User: How does the starting design sit on its target?

Model: The design is an antibody Fv, and the target is a MafI family immunity protein from Actinomycetes.

Target: MEPDYFMWVAAELRELASRLRGRLSDSAERLVEEYVSVNELGLALESLVDALAEAEQPVSADERATMLALANPMGLQDEVTRALAFCPLP

Starting design: VH: QVQLVESGGGVVQPGRSLRLSCAASGFTFSSSFMHWVRQTTGKGLEWVAIISSDGDDTYYADSVKGRLTISRDNSKNTLYLQMNSLRVEDTALYYCARTPLLLTPSSDEKAIWGQGTMVTVSS VL: DIQMTQSPSTLSASVGDRVTITCRASQSVYDLLAWYQQKPGKAPNLLIYKASTLESGVPSRFSGSGSGTEFTLTISSLQPDDFATYYCQQFFSSFTFGQGTRVEIK

The predicted pose of the binder on its target:
Amino acid sequence: MEPDYFMWVAAELRELASRLRGRLSDSAERLVEEYVSVNELGLALESLVDALAEAEQPVSADERATMLALANPMGLQDEVTRALAFCPLP
Amino acid sequence: QVQLVESGGGVVQPGRSLRLSCAASGFTFSSSFMHWVRQTTGKGLEWVAIISSDGDDTYYADSVKGRLTISRDNSKNTLYLQMNSLRVEDTALYYCARTPLLLTPSSDEKAIWGQGTMVTVSS
Amino acid sequence: DIQMTQSPSTLSASVGDRVTITCRASQSVYDLLAWYQQKPGKAPNLLIYKASTLESGVPSRFSGSGSGTEFTLTISSLQPDDFATYYCQQFFSSFTFGQGTRVEIK
């Protein structure tokens, strides 16, 4: 099967969630994967950053760059920026 | 300053191998999808391969599948192209690139190309 | 693979002319299309991303339009610096380029 743009976005989103293991609750991890599995990539990203913001989890500069890159094709740049304002740097 | 620098090109006989390298600096390499793209006067630009930011997912143009392998070492900020079983039609200027797959319009996430490294396959 | 067909292959124009280059995809690529400018001996330079978004630092005389299968790059008033070869590239699948359009001085 030839991969398309959305499959690459989903792969990057899953990798990001894996790197954040331990900073996300088990329920947040399940919700993110559930959204990715049904191709609701925007809801997956929002759920991920909202969970980090609610818990005020540290997010590195590299991770922020990845989250903002993922936000662009989904039109979520403002939402991700606002959530990341609650996350300290490590 | 944002930079990609390719190396490892040369003149080789058909059936031989080469390994190209691409050194990255000035941006977060480990968060970027990376590509190899090649160019000839006869065919113009031709996409060769893509690799995900962590290196776990790769995809290749049909013309190179099974012969060329893209890889990366994020600890060294380096992208690679292993080229096996080279053919005359693989003769090209090879670029590494960060292209707009996940690009944003922000100044920190621009498309970046190297200057290329020449591979010539001839008997 | 998705085929990308540019037209024209070569275009002769004078400074001040309005220049239009088209790119047609063999299937829908949504808005996932970029335009590049390339001068001899240089790497391609991104002009437009997502069909119509101008890359920072690119002069406003460049614009892009289209979606689905048909896309247009327009230079509203050609300048000496714009004599170059232009390529489209789709980013939906297999990342194929058009064959290029060379814009040369009349």

Numbering is sequential along each chain, and binder residues are marked heavy or light. All structures and binding outcomes here are model predictions, not measurements.

Light CDR3 lies along the target's N-terminal stretch, Glu2 to Phe6. Heavy CDR1 and CDR2 cover the helix carrying target Trp8, Glu12 and Glu15, and CDR1 also reaches Asp62 and Thr66 on another helix. Heavy CDR3 hydrogen-bonds to target Tyr5.

User: What happens with heavy S53R, heavy Y59F and light L32G?

Model: Heavy Ser53 hydrogen-bonds to target Glu12, heavy Tyr59 lies against Glu2, Pro3 and Trp8, and light Leu32 touches Tyr5. The predicted effect is strongly negative, with no reliable binding mode. Glycine may leave Tyr5 uncovered, or arginine may not fit, but the causes cannot be separated.

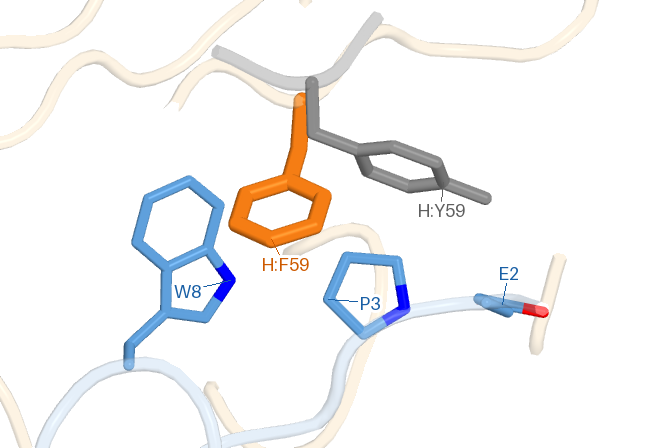
Heavy Y59F overlaid on the earlier pose near target Glu2, Pro3 and Trp8, with the old side chain gray, the new one orange and target residues blue. In every panel, a dashed line is a polar contact in that particular model; the text counts only contacts that most of the models share.

User: And heavy T99D?

Model: Heavy Thr99, in CDR3, has no consistent target contact. The substitution is expected to enhance affinity, and this candidate becomes the running best. Aspartate makes no consistent contact either, though heavy Asp56 no longer sits close to the like-charged target Glu15. Any benefit may be indirect, through loop shape.

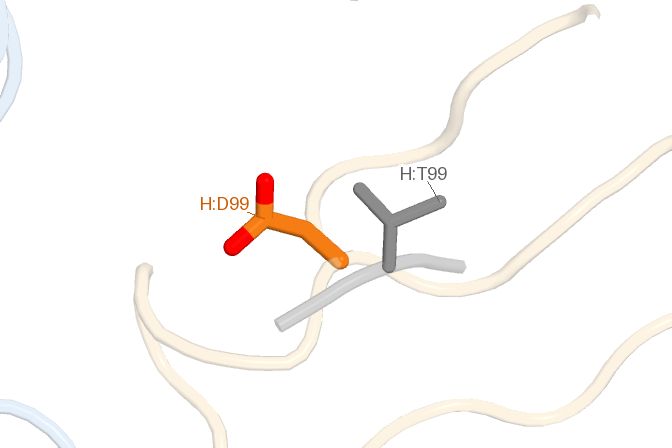
Heavy T99D, with no target residue near enough to draw.

User: What about light S94V?

Model: Light Ser94, in CDR3, hydrogen-bonds to target Glu2. Valine is expected to hurt badly, and the model cannot place the antibody with confidence. Having no hydroxyl, valine probably deprives the glutamate of a useful donor.

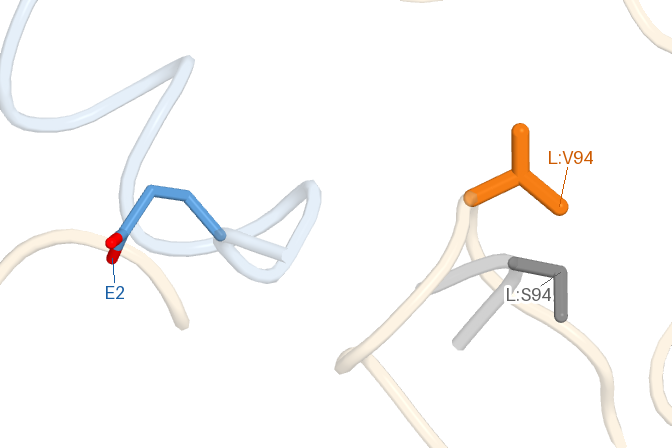
Light S94V beside target Glu2.

User: Suppose heavy S31A is combined with light L32S, Y49S and S93F.

Model: Heavy Ser31 grazes target Asp62 and Thr66. Light Leu32 touches Tyr5, light Tyr49 in the framework has no regular contact, and light Ser93 rests on Asp4 while hydrogen-bonding to Glu2 and the Pro3 backbone. The set is expected to reduce affinity sharply, and no dependable pose emerges. Losing the light Ser93 hydroxyl or the cover on Tyr5 could each contribute.

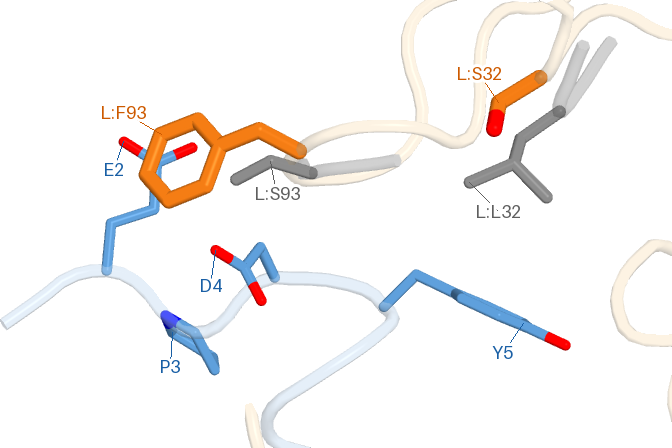
Light S93F and L32S overlaid on the earlier pose, with target Glu2, Pro3, Asp4 and Tyr5.

User: How do heavy S31R, heavy S106H and light S94D fare?

Model: Heavy Ser31 skims target Asp62 and Thr66, heavy Ser106 in CDR3 brushes Asn72, and light Ser94 bonds to Glu2. Here the predicted effect is negative. Heavy Arg31 hydrogen-bonds to Thr66 and the Asp62 backbone but approaches target Arg19, and heavy His106 finds no lasting partner. Light Asp94 faces Glu2, which also loses its bond to light Ser93. The two like-charge pairings are plausible causes.

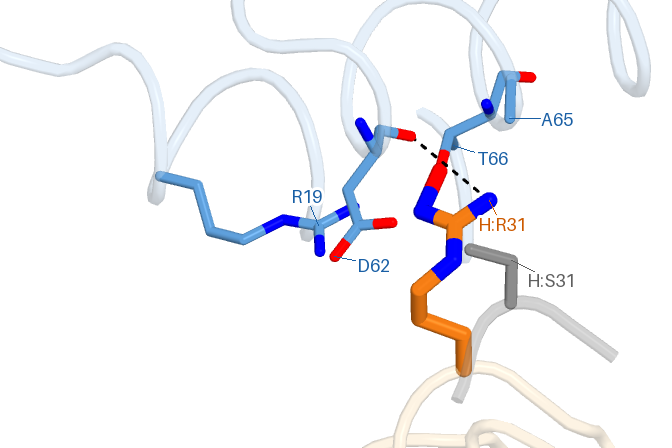
Heavy S31R among target Arg19, Asp62, Ala65 and Thr66.

User: What does heavy L103Y do?

Model: Heavy Leu103, in CDR3, rests against target Glu12, Ala69 and Leu70. Tyrosine is expected to help, giving a new running best. Those contacts give way to a hydrogen bond from its backbone to target Asn72. That bond needs no ring, so the loop may simply settle differently; the contacts do not fully explain the gain.

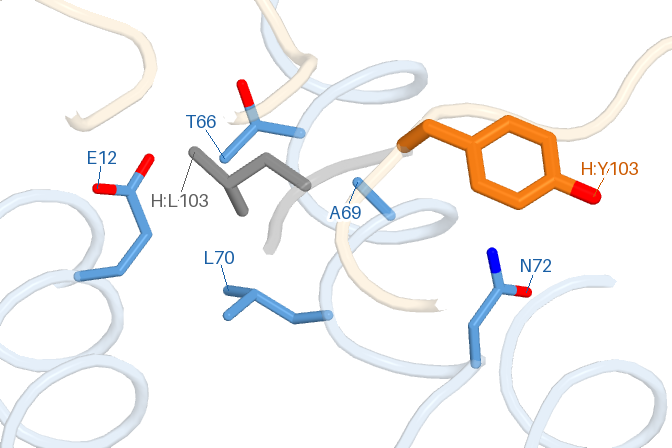
Heavy L103Y with target Glu12, Thr66, Ala69, Leu70 and Asn72.

User: What about heavy S31L, F33W and D54T with light L32T?

Model: Heavy Ser31 now touches target Ala65, heavy Phe33 lies on Trp8 and Glu12, heavy Asp54 is near the acidic Glu12 and Glu15, and light Leu32 meets Tyr5. A large reduction in affinity is expected, with the binding mode left uncertain. Bulkier CDR1 side chains may crowd the helices, or threonine may cover Tyr5 poorly.

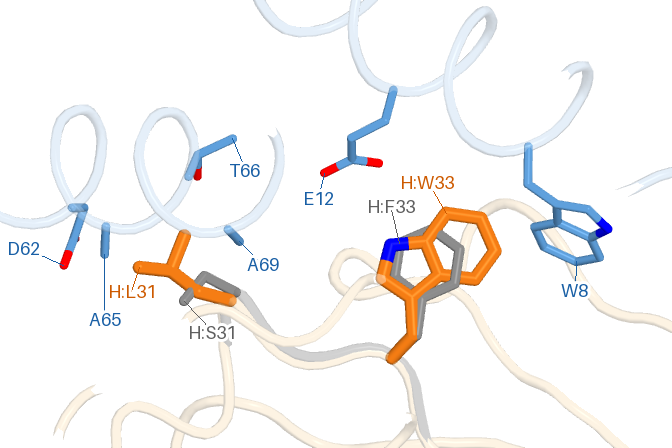
Heavy F33W and S31L overlaid on the earlier pose, with target Trp8, Glu12, Asp62, Ala65, Thr66 and Ala69.

User: And heavy D57E and Y103L with light F92Y?

Model: Heavy Asp57 touches target Trp8 near Glu15, and the heavy Tyr103 backbone bonds to Asn72. Light Phe92 lies against Asp4 and Phe6, pairing backbones with Tyr5. This candidate is expected to hurt considerably. Heavy Glu57 keeps Trp8 and light Tyr92 adds a hydrogen bond to Asp4, but heavy Leu103 only grazes Ala69, and its neighbors lose contacts with Ala65, Asn72 and Pro73. Undoing the earlier tyrosine gain probably contributes.

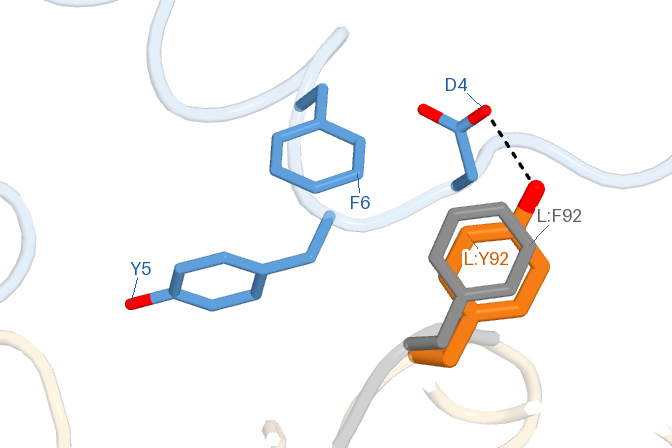
Light F92Y with target Asp4, Tyr5 and Phe6.

User: What comes of heavy F33L, heavy Y59W and light F92W?

Model: Heavy Phe33 contacts target Trp8 and Glu12, heavy Tyr59 covers Glu2, Pro3 and Trp8, and light Phe92 spans Asp4 to Phe6. The predicted effect is positive, and all three enter the running best. Each keeps its partners, and heavy Trp59 also reaches Met1. Heavy Ser53 gains hydrogen bonds to Glu12, and heavy Thr28 one to Asp62. Broader rings may cover the N-terminus better while leucine lets the helix settle, though none earns the credit alone.

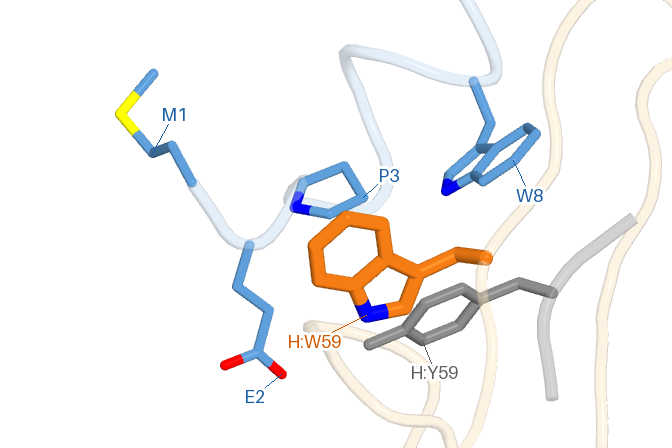
Heavy Y59W against target Met1, Glu2, Pro3 and Trp8.

User: What if heavy D57S and D99Q accompany light W92Y?

Model: Heavy Asp57 touches target Trp8, heavy Asp99 now contacts and hydrogen-bonds to Tyr5, and light Trp92 lies along Asp4 to Phe6. The predicted effect is very negative, with no trustworthy pose. Glutamine may disrupt the bond to Tyr5, and tyrosine offers less surface than tryptophan, but neither is isolated.

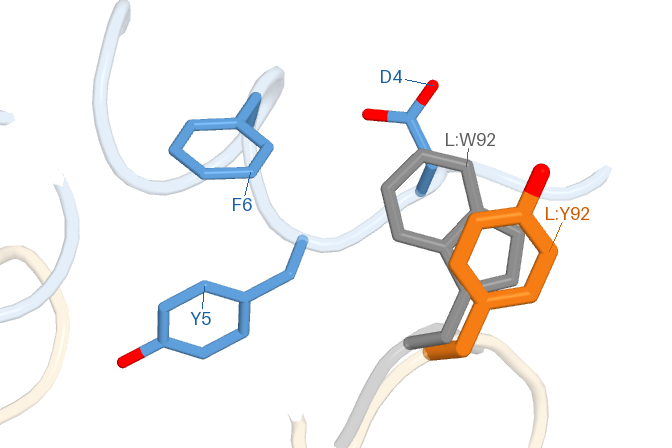
Light W92Y overlaid on the earlier pose, with target Asp4, Tyr5 and Phe6.

User: How about heavy S52H?

Model: Heavy Ser52, in CDR2, sits against target Trp8. Histidine is expected to reduce affinity. It touches Trp8, Ala11 and Glu12 and hydrogen-bonds to the Glu12 backbone, yet heavy Leu33 loses Glu12. The ring may wedge into a space better suited to a small residue.

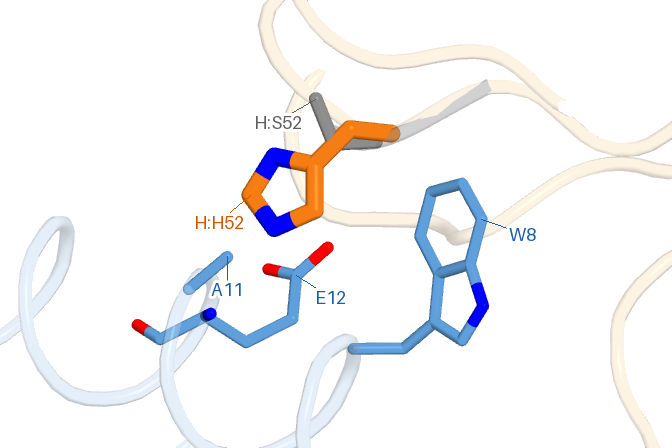
Heavy S52H with target Trp8, Ala11 and Glu12.

User: What about heavy T28P, D54S, L101V and L102I?

Model: Heavy Thr28 hydrogen-bonds to target Asp62, and heavy Asp54 is near Glu15. Heavy Leu101 touches Tyr5, while heavy Leu102 bonds to Tyr5 through its backbone and contacts Tyr5, Val9, Leu70 and Pro73. Together they are expected to enhance affinity, so the running best takes all four.

Heavy Pro28 rests on Asp62, and heavy Ser54 meets Glu15 without repulsion. Heavy Val101 adds Pro73 and a backbone bond to Asn72. Heavy Ile102 adds Glu12 and Ala69, and heavy Tyr103 trades Asn72 for backbone pairing with Ala69. Charge relief and a snugger fit between the helices may both contribute.

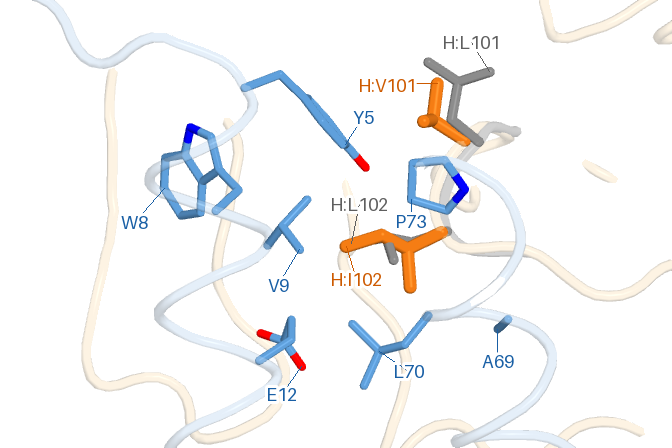
Heavy L102I and L101V with target Tyr5, Trp8, Val9, Glu12, Ala69, Leu70 and Pro73.

User: And light F95W?

Model: Light Phe95, in CDR3, contacts target Tyr5. Tryptophan is expected to hurt substantially. It reaches Trp8 as well, but heavy Leu33 loses Tyr5, heavy Ile102 loses Glu12, and heavy Tyr103 loses its Ala69 bond. The larger ring seems to displace the heavy chain's contacts.

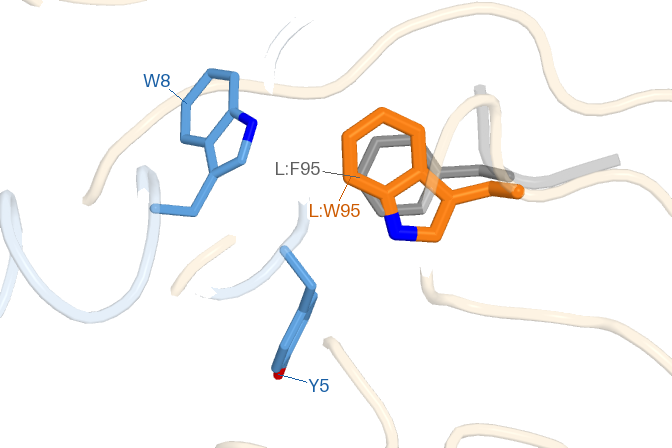
Light F95W beside target Tyr5 and Trp8.

User: What does heavy T104I change?

Model: Heavy Thr104, in CDR3, hydrogen-bonds to the backbone of target Ala65 and Ala69. The predicted effect is about neutral, so threonine stays. Isoleucine leans on Ala65 and Leu68 instead, apparently exchanging polar bonds for nonpolar contact of similar worth.

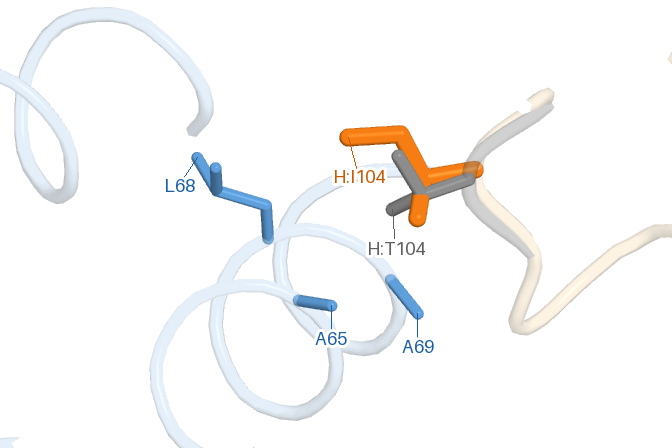
Heavy T104I with target Ala65, Leu68 and Ala69.

User: How do heavy L33Y, V101Y and I102K turn out?

Model: Heavy Leu33 touches target Tyr5, Trp8 and Glu12, heavy Val101 meets Tyr5, Asn72 and Pro73, and heavy Ile102 nestles among Tyr5, Val9, Glu12, Ala69, Leu70 and Pro73. Affinity is expected to fall steeply, and the model finds no convincing placement. Added bulk and a charge in this largely nonpolar region are both suspects.

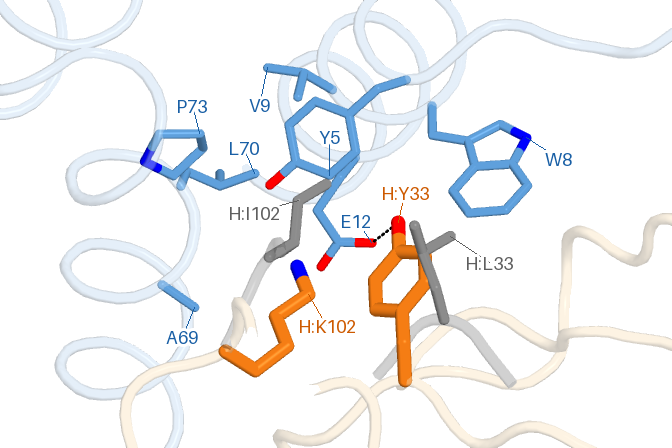
Heavy I102K and L33Y overlaid on the earlier pose, with target Tyr5, Trp8, Val9, Glu12, Ala69, Leu70 and Pro73.

User: And heavy I102K alone?

Model: Heavy Ile102 fills that same pocket between the target's helices. Even alone, the substitution has a strongly negative predicted effect. Lysine keeps the backbone bond to Tyr5 and touches Glu12, Ala69 and Leu70, but no longer presses against Tyr5, Val9 or Pro73. The pocket appears to need a branched nonpolar residue, despite the nearby glutamate.

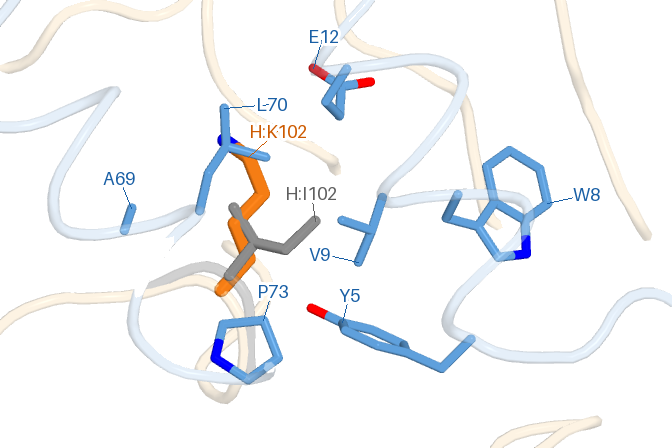
Heavy I102K among target Tyr5, Trp8, Val9, Glu12, Ala69, Leu70 and Pro73.

User: What about heavy D57E by itself?

Model: Heavy Asp57, in CDR2, lies against target Trp8. Glutamate is expected neither to help nor to hurt, and is not kept. It preserves both contact and charge, suggesting that it was not the main problem in its earlier combination.

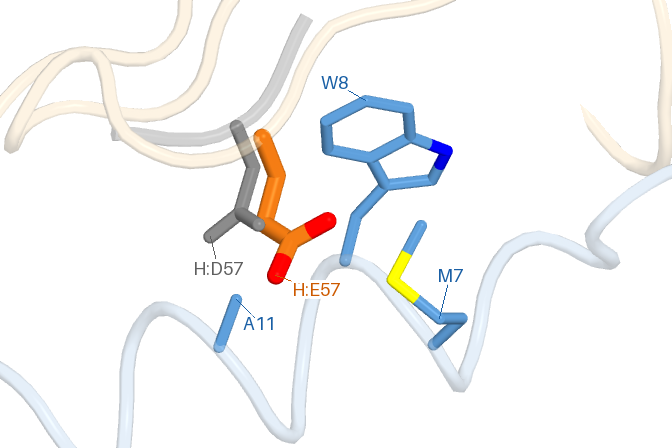
Heavy D57E near target Met7, Trp8 and Ala11.

User: And heavy L33I?

Model: Heavy Leu33, in CDR1, contacts target Tyr5, Trp8 and Glu12. Predicted affinity is essentially unchanged, and leucine remains. Isoleucine keeps only Glu12, and heavy Pro28 loses Asp62, so the contacts do not explain the tie.

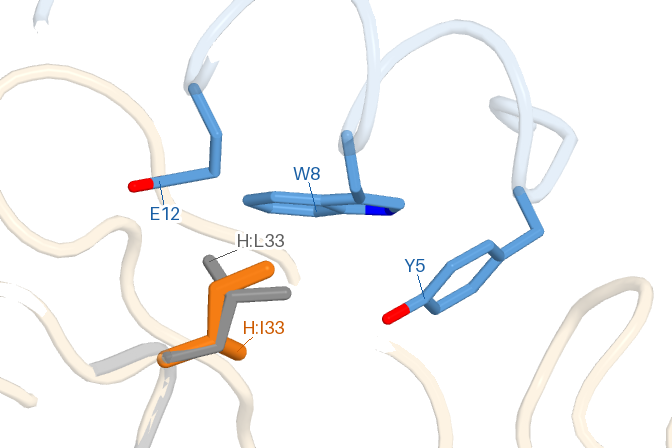
Heavy L33I with target Tyr5, Trp8 and Glu12.

User: Which design is best overall?

Model: It carries heavy T28P, F33L, D54S, Y59W, T99D, L101V, L102I and L103Y, plus light F92W. Its interface is modelled confidently, and its predicted binding is far better than the starting design's.

Final design: VH: QVQLVESGGGVVQPGRSLRLSCAASGFPFSSSLMHWVRQTTGKGLEWVAIISSSGDDTWYADSVKGRLTISRDNSKNTLYLQMNSLRVEDTALYYCARDPVIYTPSSDEKAIWGQGTMVTVSS VL: DIQMTQSPSTLSASVGDRVTITCRASQSVYDLLAWYQQKPGKAPNLLIYKASTLESGVPSRFSGSGSGTEFTLTISSLQPDDFATYYCQQFWSSFTFGQGTRVEIK

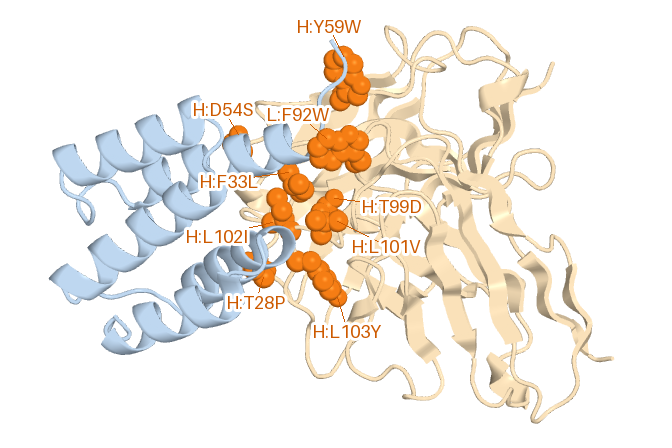
The final complex, with the target pale blue, the binder pale orange and side chains that differ from the start as orange spheres.

User: What does this target want from a binder?

Model: The predictions favor close cover of target Tyr5 and Trp8, with a branched nonpolar residue at heavy 102 in the pocket by Val9, Leu70 and Pro73. Around it, they favor aspartate at heavy 99 and tyrosine at heavy 103. Along the N-terminus, the best design has tryptophans at heavy 59 and light 92, adopted together, and serines at light 93 and 94 bonding to Glu2. Small neutral residues at heavy 52 to 54 appear to suit the acidic helix face. Heavy 33 accepts leucine or isoleucine, heavy 57 either acid, and heavy 104 threonine or isoleucine.

They disfavor lysine at heavy 102, larger side chains at heavy 52 or light 95, and losing the hydroxyl at light 94. Like charges facing target Glu2, Glu15 or Arg19, and smaller residues at light 32, also look risky, though that evidence comes from combined substitutions.